# Mutations in a nanobody designed against archaeal HPr

Target, the archaeal phosphocarrier protein HPr: MERTVTVVPEDGLHARPAATFVDAASNFDAEITVEAVDGSRPPVAADSMLGVTGLGVHGGDEVTLTAEGPDAETALDALENVLSTPAGESDAA

Starting nanobody, numbered sequentially along the chain: QVQLVESGGGLVQAGGSLRLSCVVSGSISVNYILGWYRQAPGKQRELVAAITKDGRLNYVDSVKGRFTISKDNAKKTVYLQMNSLKPEDTADYFCNLIILGYPLIFVWGQGTQVTVSS

All structures were computed rather than measured, and every binding outcome is a prediction drawn from the modeled interface.

## Design 1: I33L

I33L was predicted to be deleterious relative to the starting nanobody, the first working design. In CDR1, Ile33 had rested against Thr74 and Ala78 on a target helix, whereas the leucine variant could not be placed reliably. The two side chains are equal in size, so the position of the branch probably mattered.

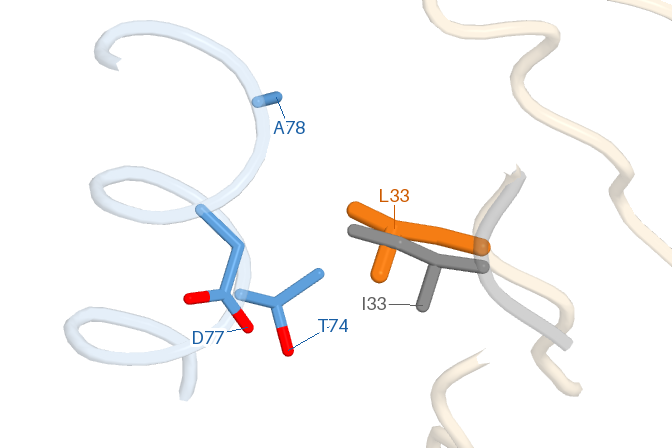
I33L beside target Thr74, Asp77 and Ala78, with the old side chain in gray, the new one in orange and target residues in blue. Dashes in these pictures mark polar contacts in a single prediction; the description keeps to bonds found in a majority of the models.

## Design 2: I98V

The calculation strongly disfavored I98V. Ile98 of CDR3 had made a hydrophobic contact with Phe28 in a target loop, and with valine the binding mode became uncertain. One carbon shorter, valine may have fallen short of the ring.

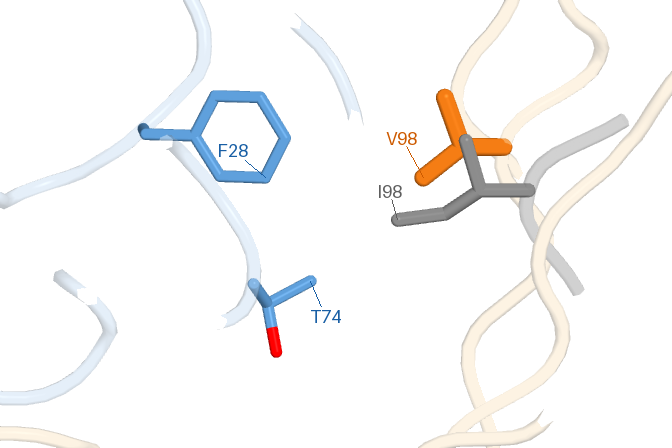
I98V with target Phe28 and Thr74.

## Design 3: L100N

L100N was predicted to be neutral and was not adopted. Leu100 in CDR3 had lain against target Ala78 and Asn81. Asparagine gave up Ala78 but hydrogen-bonded to Thr85 and the Asn81 backbone, while the binder's Tyr102 gained contacts with target Thr85 and Ala87. The polar gains apparently offset the lost nonpolar packing.

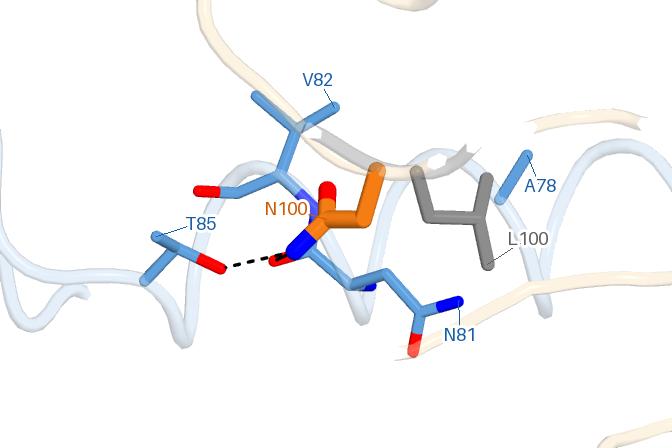
L100N among target Ala78, Asn81, Val82 and Thr85.

## Design 4: L104V

L104V was expected to enhance affinity greatly, and this variant became the working design. Both side chains at this CDR3 position touched Ala24 on a target helix, so the contacts did not explain the gain. The compact, β-branched valine may have fitted the helix surface better or steadied the loop.

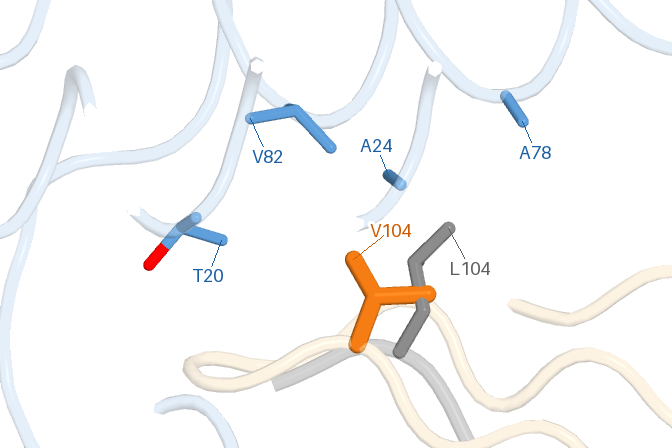
L104V facing target Thr20, Ala24, Ala78 and Val82.

## Design 5: A50Y

With A50Y, the nanobody came out far behind the working design in the prediction. Ala50 in CDR2 had only grazed target Thr74, and tyrosine left the complex without a dependable arrangement. The space beside the helix was probably too narrow for an aromatic ring.

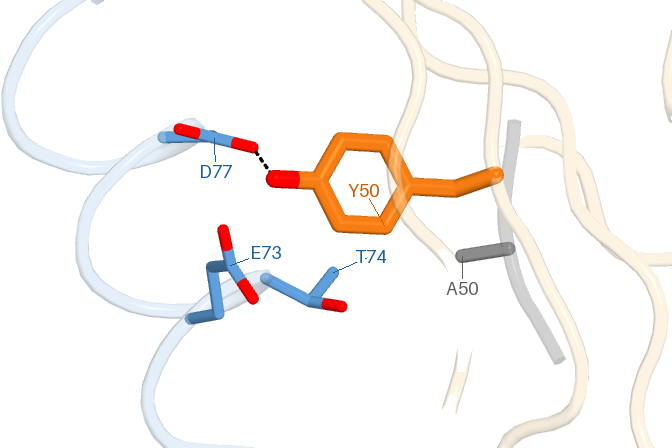
A50Y near target Glu73, Thr74 and Asp77.

## Design 6: V30W and I33L

Together, the CDR1 mutations V30W and I33L were predicted to be strongly deleterious. Val30 had lacked a stable partner, while Ile33 by now touched target Thr74, Asp77 and Ala78. The double mutant did not dock convincingly. I33L had already been disfavored alone, but the effect of tryptophan could not be separated.

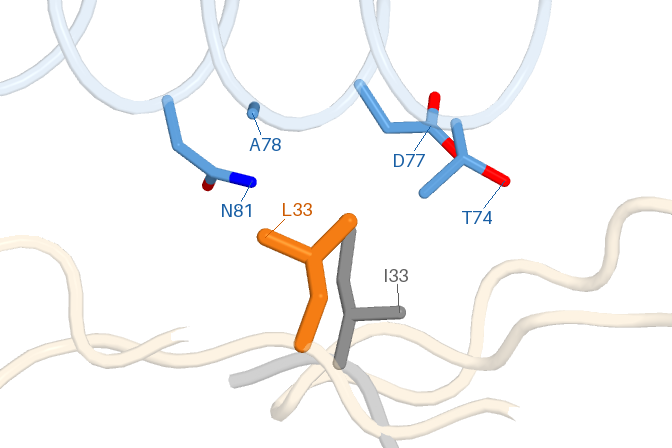
I33L with target Thr74, Asp77, Ala78 and Asn81.

## Design 7: I98Y

By the model, I98Y made the nanobody much less likely to bind. No well-defined complex emerged to replace the one in which Ile98 met target Phe28. Since both a smaller and a larger residue had fared poorly, this site seemed to need a close match in shape.

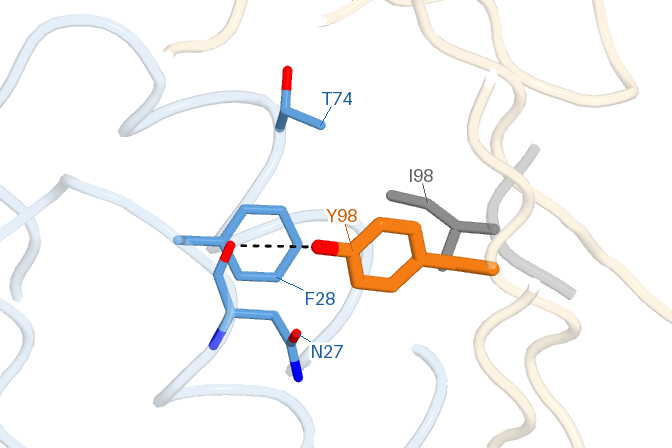
I98Y beside target Asn27, Phe28 and Thr74.

## Design 8: R56D and P103K

R56D combined with P103K was expected to reduce affinity sharply. Arg56 in CDR2 had formed a salt bridge with target Asp77, despite lying near target Arg3, and Pro103 in CDR3 had just brushed target Thr20. The mutant's placement was uncertain. Aspartate could have been repelled by Asp77, and removing proline could have loosened CDR3, but neither mutation was tested alone.

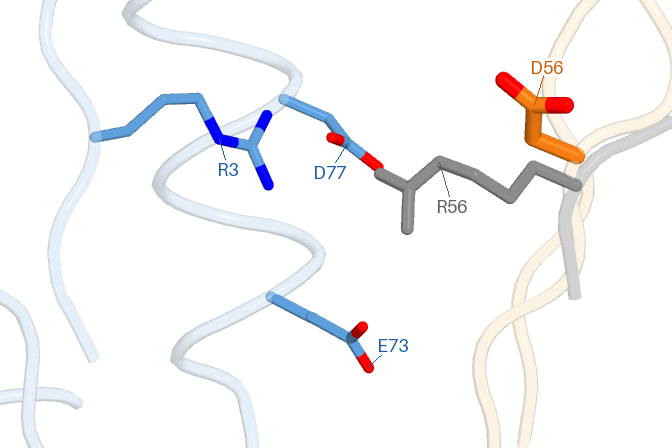
R56D near target Arg3, Glu73 and Asp77.

## Design 9: N31F

N31F was disfavored by the calculation. In CDR1, phenylalanine turned the glancing contact of Asn31 with target Asn81 into firmer packing, and the binder's Thr52 and Arg56 settled against target Asp77. However, the binder's Leu100 lost its contact with Asn81, suggesting that the ring competed for an occupied, polar surface.

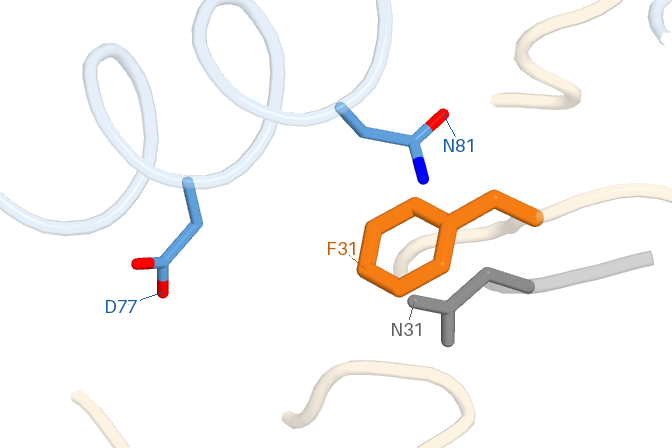
N31F with target Asp77 and Asn81.

## Design 10: Y102W

The Y102W design came out behind in the prediction. Tyr102 in CDR3 had packed against target Arg16, Pro17 and Thr20; tryptophan kept all three and also reached Ala87 and Asp91. The contacts therefore did not account for the decline, although the bulkier ring, lacking a hydroxyl, may have suited the site less well.

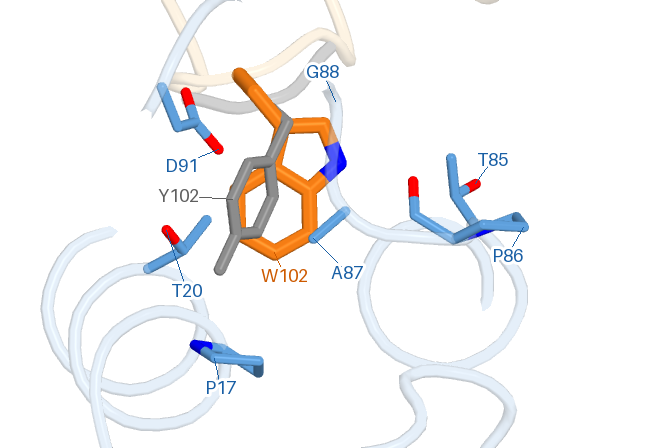
Y102W among target Pro17, Thr20, Thr85, Ala87 and Asp91.

## Design 11: S29R and V30Q

S29R and V30Q were jointly predicted to be beneficial, and both entered the working design. Neither original CDR1 residue had engaged the target consistently. Gln30 now rested on target Ser90, and Arg29 lightly touched Asp91, Ala92 and Ala93 at the target's C-terminus. Longer polar side chains plausibly suited this acidic end of the chain, though their separate contributions were unknown.

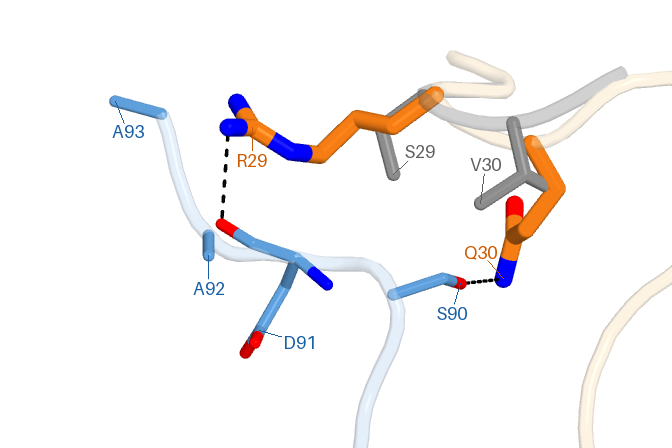
S29R and V30Q beside target Ser90, Asp91, Ala92 and Ala93.

## Design 12: I98V

Introduced into the updated working design, I98V was again expected to cause a large loss of affinity. Ile98 had still contacted target Phe28, and valine again gave no trustworthy complex. The mutations adopted since design 2 had evidently not relaxed the preference for isoleucine.

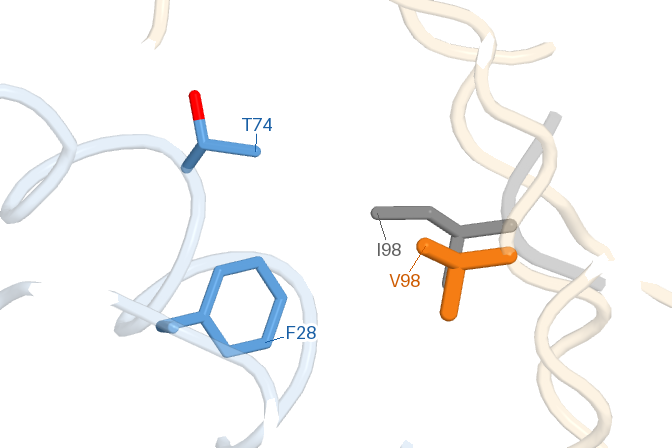
I98V next to target Phe28 and Thr74.

## Design 13: Y102G

Y102G was heavily disfavored by the calculation. In the working design, Tyr102 now packed against target Arg16, Pro17, Thr20, Thr85 and Ala87. It also hydrogen-bonded to the backbones of Val82 and Thr85, and through its own backbone to Arg16. With glycine, no reliable binding mode was found, consistent with the removal of an anchor and a more flexible CDR3.

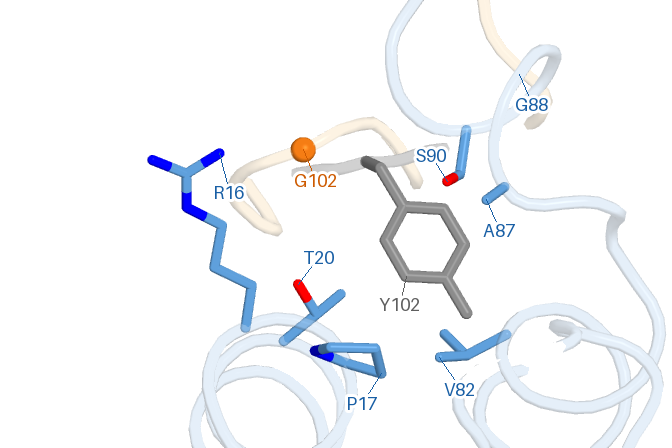
Y102G with target Arg16, Pro17, Thr20, Val82 and Ala87.

## Design 14: T52N and F106G

The pairing of T52N and F106G fell far behind in the prediction. In CDR2, packing against target Asp77 dwindled to a marginal contact with Asn52. In CDR3, Phe106 had covered target Asn27 and Phe28, whereas glycine scarcely reached Asn27. The binder's Ile33 and Tyr102 also lost some packing. New polar links, including a salt bridge from binder Arg56 to target Glu80, apparently could not compensate. Neither mutation could be held solely responsible.

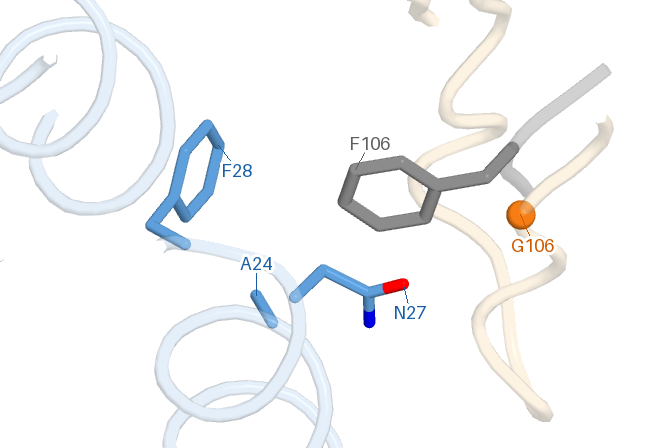
F106G opposite target Ala24, Asn27 and Phe28.

## Design 15: I33K

I33K left the nanobody far less likely to bind, by the model. Ile33 had fitted against target Thr74, Asp77 and Ala78, and the lysine variant found no clear position despite the nearby acid. Together with I33L, this suggested that the site favored isoleucine's compact nonpolar shape over an opportunity for charge pairing.

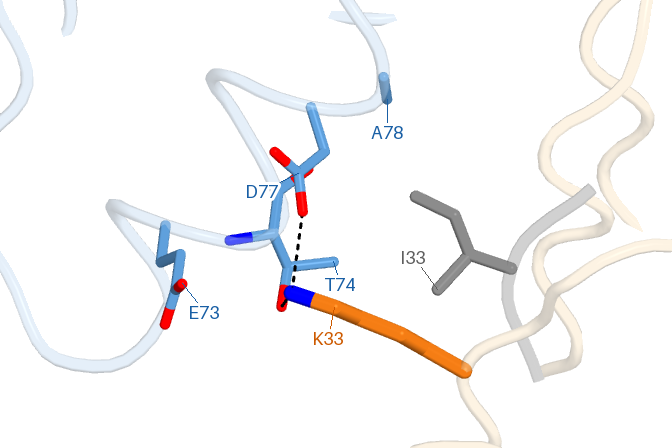
I33K near target Glu73, Thr74, Asp77 and Ala78.

## Design 16: F106W

The calculation favored F106W, which was carried into the working design. Tryptophan kept the same target partners as phenylalanine, Asn27 and Phe28. No new partner explained the gain, but the broader indole may have covered these residues more fully.

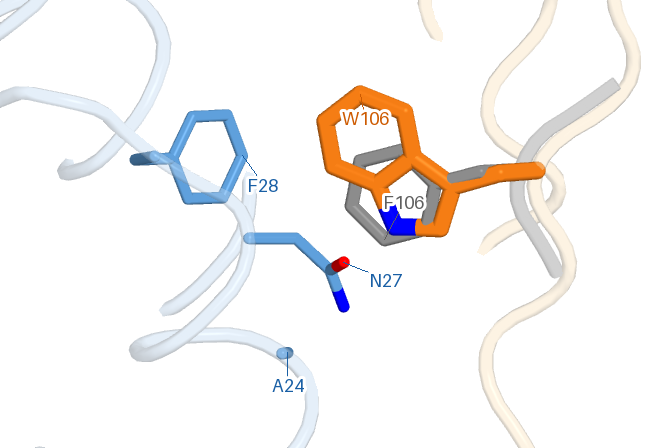
F106W against target Ala24, Asn27 and Phe28.

## Design 17: N58D

A large drop in affinity was expected for N58D. Asn58 in CDR2 had packed against target Glu73 and hydrogen-bonded to Thr74 and Asp77. Aspartate still bonded to Thr74, but it lost the Asp77 bond and brought a negative charge close to Glu73. Repulsion and the missing amide donor probably outweighed a new backbone bond between binder Tyr102 and target Ser90.

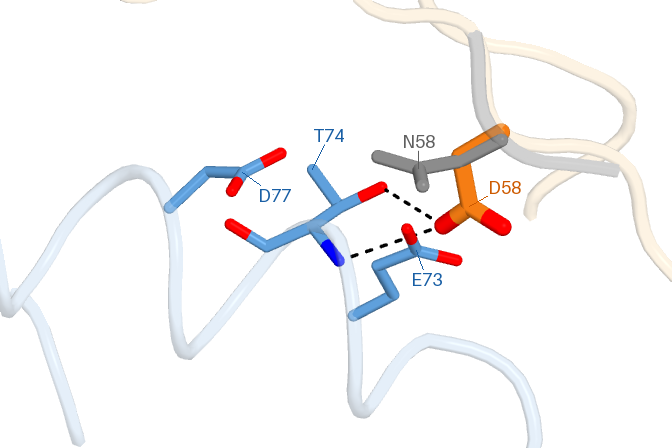
N58D among target Glu73, Thr74 and Asp77.

## Design 18: R56K

R56K came out about level in the prediction and was not retained. Lysine preserved arginine's salt bridge to target Asp77, added one to Glu73 and remained near Arg3, while the binder's Tyr102 lost packing against target Val82. Either positive side chain appeared adequate for this acidic patch.

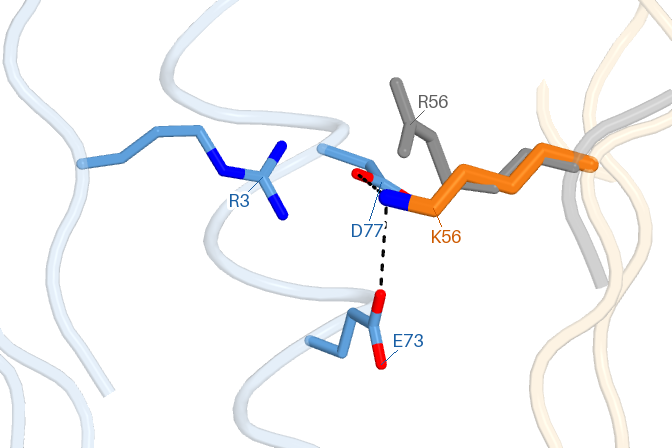
R56K with target Arg3, Glu73 and Asp77.

## Design 19: Y102S

Y102S was predicted to be highly deleterious. Tyr102 had bridged the target's Arg16–Thr20 stretch and its Val82–Asp91 region through packing and hydrogen bonds. Serine managed only a hydrogen bond to Thr20 and a contact with Ser90. Taken with glycine and tryptophan, it suggested that the site needed both the ring and the hydroxyl of tyrosine.

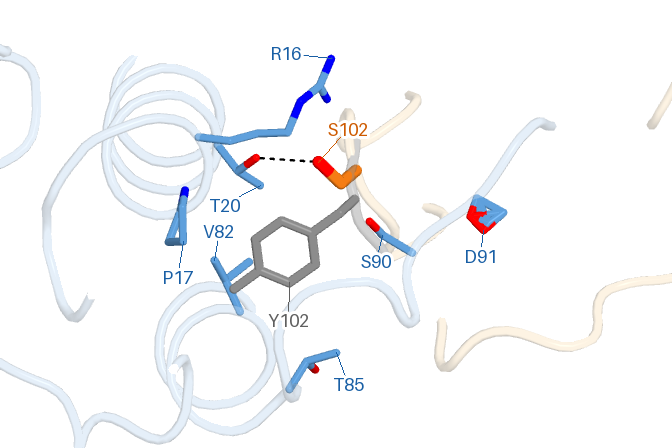
Y102S amid target Arg16, Pro17, Thr20, Val82, Thr85 and Ser90.

## Final design: S29R, V30Q, L104V and F106W

Design 16 was the best overall and was predicted to bind far better than the starting nanobody, with a confidently modeled interface.

Final sequence: QVQLVESGGGLVQAGGSLRLSCVVSGSIRQNYILGWYRQAPGKQRELVAAITKDGRLNYVDSVKGRFTISKDNAKKTVYLQMNSLKPEDTADYFCNLIILGYPVIWVWGQGTQVTVSS

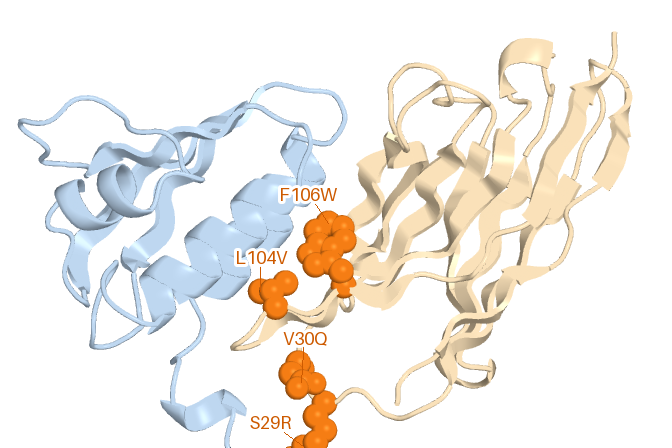
The final complex, with the target in pale blue, the nanobody in pale orange and the mutated side chains as orange spheres.

## What the predictions favored against HPr

The predictions favored closely fitted hydrophobic side chains on the binder: Ile33 against target Thr74, Asp77 and Ala78, Ile98 against Phe28, the compact Val104 against Ala24, and the broad Trp106 over Asn27 and Phe28. Binder Tyr102 was preferred to every replacement tried, combining packing around target Arg16, Pro17 and Thr20 with hydrogen bonds to the Val82 and Thr85 backbones.

Facing the acidic target residues Glu73 and Asp77, the calculation favored arginine or lysine at binder position 56 and a neutral amide at 58. Position 100 accepted leucine or asparagine. Binder Arg29 and Gln30 helped as a pair, although neither was among the steady contacts of the final complex.

The predictions argued against negative charge near the acidic patch, aromatic rings at binder positions 31 and 50, and small residues at 102. Even conservative substitutions at 33 and 98 were disfavored, and additional contacts alone did not ensure better predicted binding.